Target, the ABC transporter ATP-binding protein YxlF from Burkholderiales: MLRFENLCKRYDEHILFQGLNFSAGSGCVALDDESGSGKSTLLGILAGTIQADRGEVWIGGHSLRDFPREAKSAIAYVPEDCMTYPDQTGRAYLDDVASIRKTAVTGDILELADRFGLTPHLNKRFEQMSFGTRKKMFLTAAALGNVKVVIADEPVGGLDASARTVLVDLFRTLANHRTVFFSSYDADFSRACEAKAVTFADLG

Starting minibinder: MKVLIYKHKNGVVALDKDGKGIFFLDLTDDNAPIRIGQNGESLAVLYDLVEEVEIKDPKDEEEIKKKAKEAVKRYEEEEKKREQ

The two are predicted to dock like this:
């Protein structure tokens, strides 16, 4: 369950958006707008890493403002440039995320990683990984635990055809019981995920 | 400039209100260098929000370390009181 009301954001004199409202249960939602329209900023606000100038966000029924610990524990966030501690290995990253979410890296997660082609990269440090490999590590981590909302910024960017297929299957599976809210320029990807396409105009 | 301090165990990340990672700090080693990163937001989502603090000079690593450690200390003291 994802809900937001009256979200406003400006940078200095530039108003990025005003008065955005949305509510969704389980399913995929694709934010399909032009580059530079504020998609990454909105996703950061929903993930709790960017402060909105006005408005409120609820994750799993918990306000990010009033119950930030509860709300944030229900979020998985995949930023556009996926990086963590540069010297952390892929396996250590997955283990840390699992620990924070009070779960473990199970065989199902390792099978997902293998489908993404990550198995030979699990012992590499993030600074040794390609852009696409780091993204696949973060996408794999989004399946850990029982988050309520997955927020992903251009998740298909930089993925080859086989990884794209794995991602479609992942997002459809996650969306059975979660809100999967993502930005994408790729209408074919969004359609394959059976996503509800929205624009900023639809939100405000 | 105002930044939001986040922590988990001994790791600290500070972000401005626009979500730009400013530094990473390891609380177990007072001599550990501050790492200035562009992509601290992924850690901030996983970490607990501690406090908003004012940084007068974002290039002053000693100010940043001091204010982050003080904010974490206040946070840990409040958590201890809640457990009573």

Every structure and binding outcome here is a computed prediction, and none has been measured.

## Variant 1: K17N and Y47M

With the starting design as the template, is K17N plus Y47M an upgrade?

Result: No, a predicted downgrade. Both positions lie in binder loops. K17 rests against target Q51 and shares a backbone hydrogen bond with it, while Y47 hydrogen-bonds to target Y85 and, through its backbone, to target K72. Asparagine shortens one side chain, and methionine removes the other's ring and hydroxyl. The variant has no reliable bound model, and either mutation could be responsible.

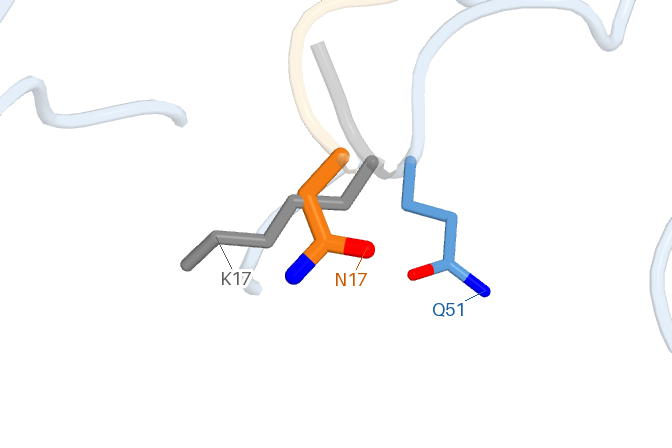
K17N beside target Q51, with the old side chain gray, the new one orange and target residues blue. The close-ups each come from a single predicted structure, whose polar contacts are dashed; the text counts only contacts that most of the models share.

## Variant 2: L43A

With L43A, is binding to the target tightened or loosened?

Result: Greatly loosened, by the look of the prediction. L43, in the binder's first helix, lies against target Y85. With alanine there, the binder cannot be placed with confidence. A lone methyl group probably cannot cover the aromatic ring as leucine does.

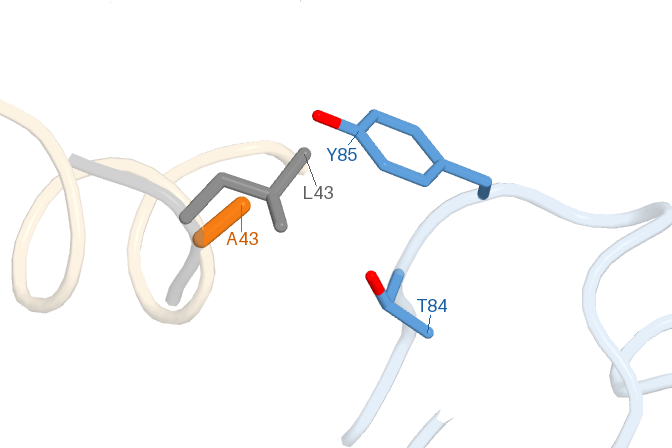
L43A with target T84 and Y85.

## Variant 3: L4E and Y47L

Does L4E plus Y47L favor binding or disfavor it?

Result: Strongly disfavors it, as modelled. L4, on the binder's first strand, contacts target Q51, and glutamate puts a charge in place of that nonpolar surface. Leucine at binder position 47 stays hydrophobic but has neither tyrosine's flat ring nor its hydroxyl. No dependable pose emerges to show which change matters.

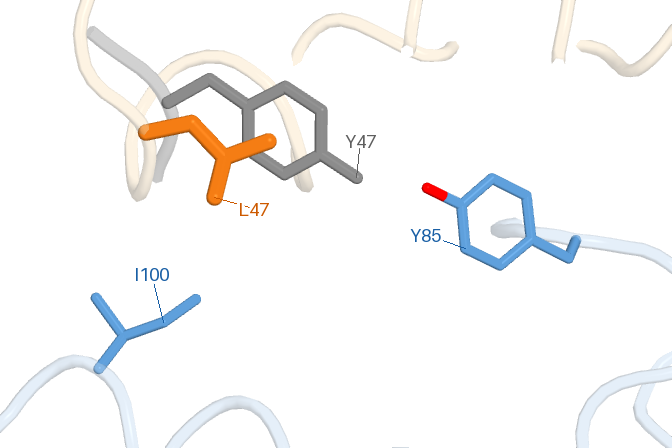
Y47L with target Y85 and I100.

## Variant 4: R35L and Y47Q

Does R35L plus Y47Q strengthen binding to the target?

Result: No, predicted binding gets much weaker. Binder loop residue R35 leans on target Y85 and forms a salt bridge with target D87, which leucine cannot make. Glutamine replaces the binder's aromatic Y47 with a flexible polar chain. Changing two neighbors of target Y85 together may be the trouble, but the new contacts are uncertain.

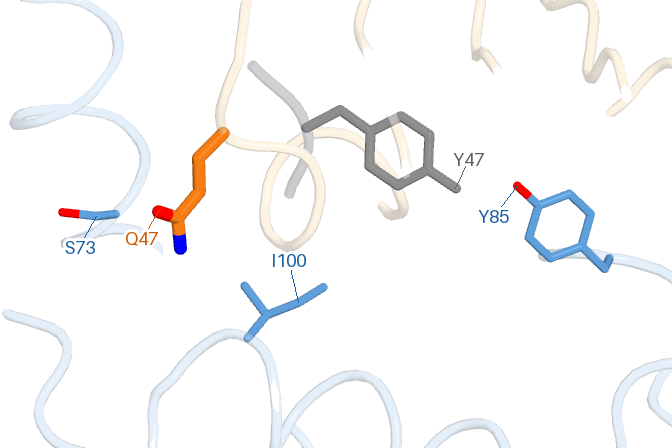
Y47Q with target S73, Y85 and I100.

## Variant 5: H8F, K9S and E79Y

Should the variant carrying H8F, K9S and E79Y be considered a downgrade from the template?

Result: Yes, a large predicted downgrade. The binder's H8, on the first strand, contacts target I100, and its loop residue K9 only grazes target S99. E79, on the binder's second helix, forms a salt bridge with target R69. Tyrosine gives up that charge pairing, and phenylalanine makes position 8 bulkier and less polar. Either could help explain why the model finds no settled binding mode.

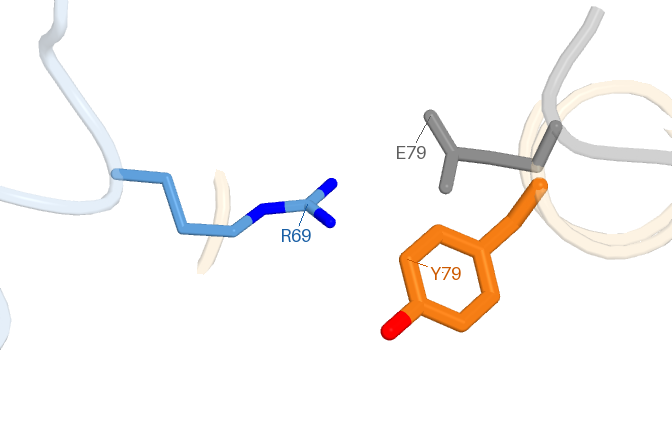
E79Y with target R69.

## Variant 6: D18S and R35L

Is D18S plus R35L an upgrade?

Result: No, a steep downgrade in the prediction. Binder loop residue D18 pairs with the charge of target K9 and sits against target Y11. Serine is shorter and neutral, while R35L removes the salt bridge to target D87. Losing both charge pairs is a plausible cause, though the modelled complex is too uncertain to confirm it.

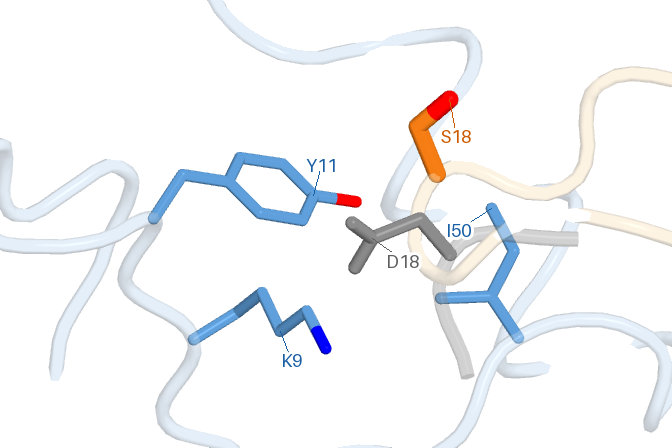
D18S with target K9, Y11 and I50.

## Variant 7: D48Q and R82W

With D48Q and R82W, is binding tightened or loosened?

Result: Much loosened, according to the model. D48, on the binder's fourth strand, only brushes target R69 and K72. R82, on its second helix, sits close to the likewise positive target R69. Removing that repulsion might seem helpful, yet no convincing pose remains. The aspartate may offer useful attraction at a distance, or tryptophan may be too bulky.

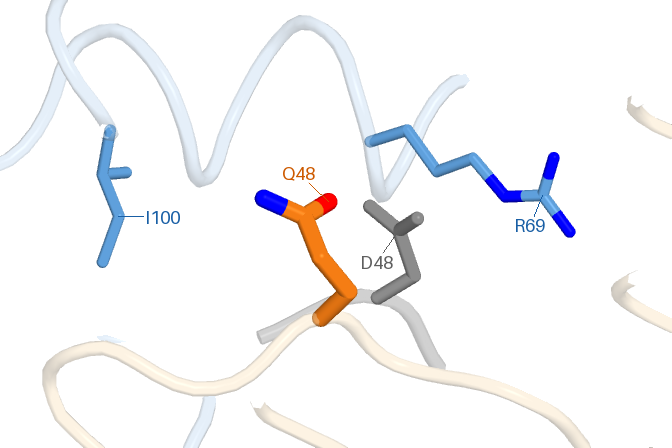
D48Q with target R69 and I100.

## Variant 8: Y75I and E79S

Does Y75I plus E79S favor binding or disfavor it?

Result: Heavily disfavors it, as computed. Both residues reach target R69 from the binder's second helix, Y75 with a hydrogen bond and E79 with a salt bridge. Isoleucine has no hydroxyl and serine no charge. The variant cannot be placed reliably, suggesting that this arginine needs at least one of its partners.

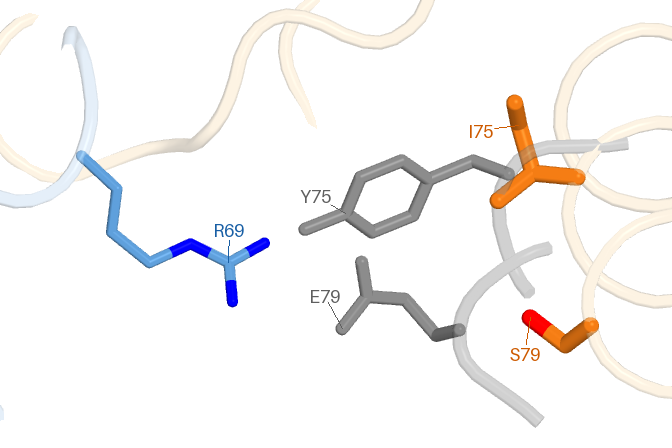
Y75I and E79S with target R69.

## Variant 9: D16Q

Does D16Q strengthen binding to the target?

Result: No, binding is expected to weaken. Binder loop residue D16 makes only glancing contact with target T49, and the variant has no trustworthy pose, so contacts do not explain the loss. Aspartate often stabilizes turns and might help shape this loop.

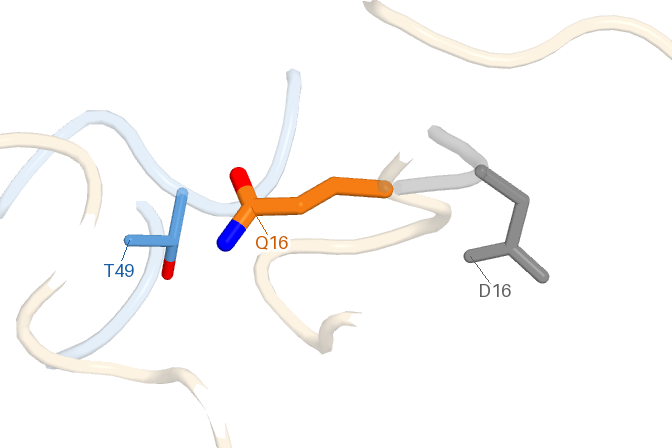
D16Q laid onto the template's pose, with target T49.

## Variant 10: K17R

Should the K17R variant be considered a downgrade from the template?

Result: No, a large predicted upgrade, and it becomes the new template. Arginine keeps this binder loop's positive charge, along with its packing and backbone hydrogen bond to target Q51. The gains appear elsewhere: binder Y6 meets target K72, the backbone of binder V45 hydrogen-bonds to that same lysine, and binder L49 reaches target P68. Arginine's longer, flat-ended side chain may help seat the whole binder, but its own contacts do not explain the size of the gain.

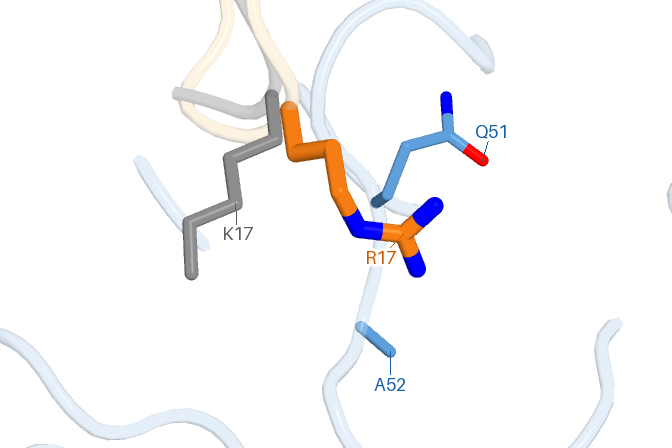
K17R with target Q51 and A52.

## Variant 11: H8F, R17P and L46F

Is the combination of H8F, R17P and L46F an upgrade?

Result: No, a severe predicted downgrade, with no clear bound arrangement. Proline removes the arginine side chain, restricts the backbone and lacks an amide hydrogen, so it could disrupt the pairing with target Q51. The phenylalanines may also crowd each other, since binder H8 contacts target I100 and binder L46, in the first helix, contacts target V97 and I100. These effects cannot be separated here.

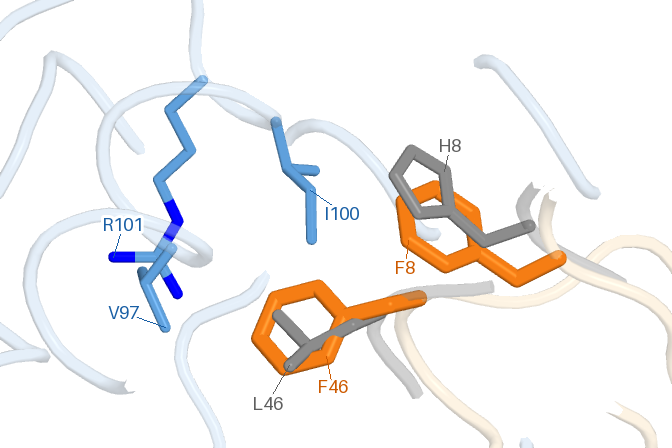
L46F and H8F with target V97, I100 and R101.

## Variant 12: R35S and S42W

With R35S and S42W, is binding tightened or loosened?

Result: Sharply loosened, by the look of the model. In this template, binder R35 only skims target Y85. S42, in the binder's first helix, hydrogen-bonds to the backbone of target M83 and nestles against target F138. Tryptophan loses the hydroxyl and is probably too large for that space, although the pose is unresolved and R35S may contribute.

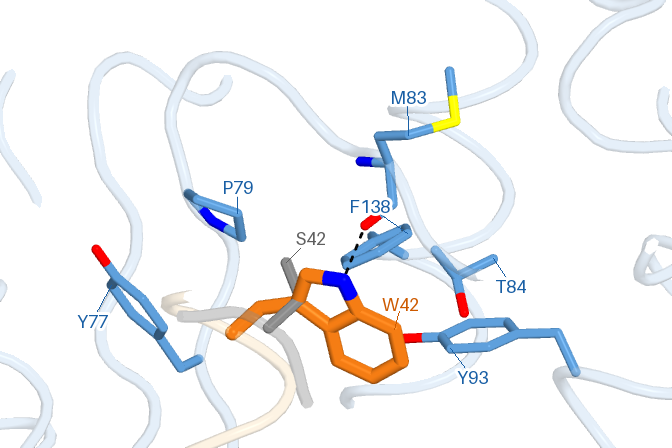
S42W with target Y77, P79, M83, T84, Y93 and F138.

## Variant 13: S42G and L46F

Does S42G plus L46F favor binding or disfavor it?

Result: Strongly disfavors it in the prediction. Glycine loses the hydrogen bond to target M83 and scarcely reaches target P79 and F138. Binder F46 retains leucine's partners, target V97 and I100.

Elsewhere, binder D18 and N39 gain hydrogen bonds to target Y11 and D81, respectively, and binder L43 meets target T84. However, binder Y6 loses target K72, and binder R17 loses both its packing and its backbone bond with target Q51. A more flexible helix or the larger ring may shift the binder into a poorer fit, despite the new contacts.

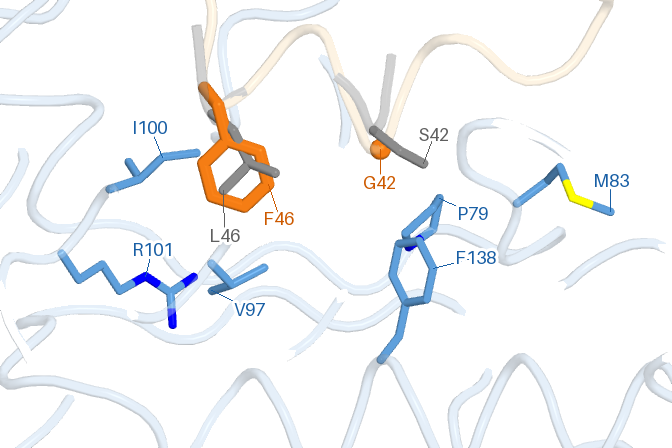
L46F and S42G with target P79, M83, V97, I100, R101 and F138.

## Variant 14: T28S, I34L and E41R

Do T28S, I34L and E41R together strengthen binding?

Result: Yes, they strengthen predicted binding, and all three enter the template. In the binder's first helix, E41 contacts target T49, whereas R41 spans target T49 and I50. Binder loop positions 28 and 34 make no consistent target contact before or after, and binder Y6 loses its contact with target K72. Arginine's longer reach is a plausible source of the gain, but indirect effects from the loop mutations remain possible.

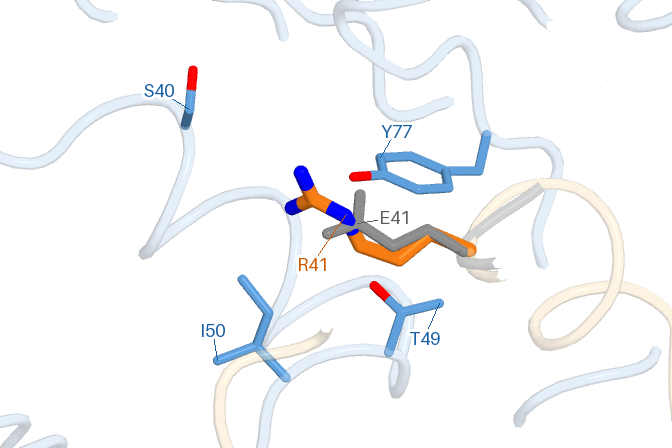
E41R with target S40, T49, I50 and Y77.

## Variant 15: F23L and Y47F

Should the variant carrying F23L and Y47F be considered a downgrade from the template?

Result: No, a predicted upgrade, and both mutations are kept. Position 23, on the binder's third strand, has no lasting target contact with either side chain. Binder F47 gives up the hydrogen bond to target Y85 but keeps its backbone bond to target K72. Binder L34 and I36 now close against target Y85, and binder R17 hydrogen-bonds to the backbone of target A52, while binder L15 loses target T49.

The hydroxyl at position 47 thus appears dispensable. The losses with methionine, leucine and glutamine suggest that the ring matters, though every change at this position comes with another mutation.

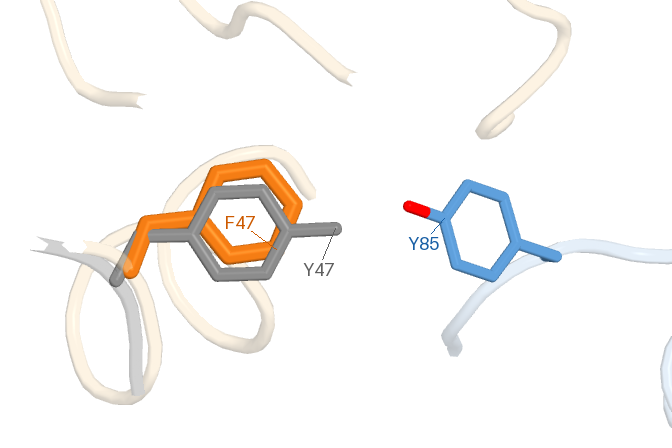
Y47F with target Y85.

## What the target wants

The best design carries K17R, F23L, T28S, I34L, E41R and Y47F. Its interface is confidently modelled, and it is predicted to bind far better than the start.

Final sequence: MKVLIYKHKNGVVALDRDGKGILFLDLSDDNAPLRIGQNGRSLAVLFDLVEEVEIKDPKDEEEIKKKAKEAVKRYEEEEKKREQ

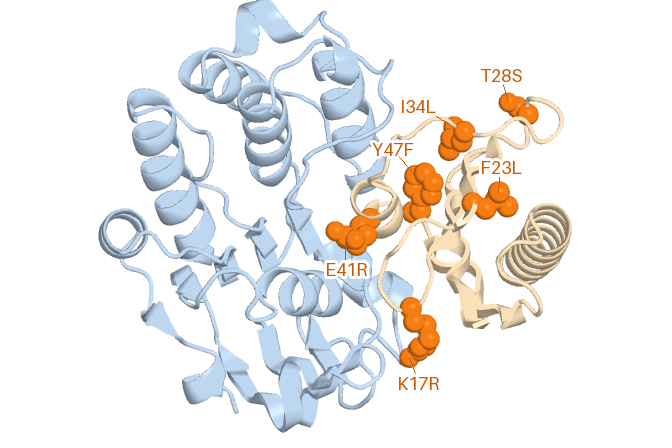
The final complex, with the target pale blue, the binder pale orange and side chains that differ from the start as orange spheres.

The predictions most clearly favor arginine over lysine at binder position 17, beside target Q51, and leucine over alanine at 43, against target Y85. They also prefer aspartate to glutamine at binder position 16. Each of these preferences rests on a single mutation.

The other preferences are inferred from contacts and combined mutations. Along the binder's first helix and the following loop, the predictions favor a long side chain at 41, a small hydrogen-bonding one at 42, aliphatic ones at 45 and 46, and an aromatic ring at 47. They also favor hydrophobic cover for target Y85 from binder L34 and I36, an acid at binder position 18 for target K9, and polar partners for target R69 in binder Y75 and E79.

Binder changes to avoid, on the same predicted evidence, include shrinking L43, putting tryptophan or glycine at 42, placing proline at 17, adding phenylalanine at 8 or 46, and stripping away the partners of target K9 and R69.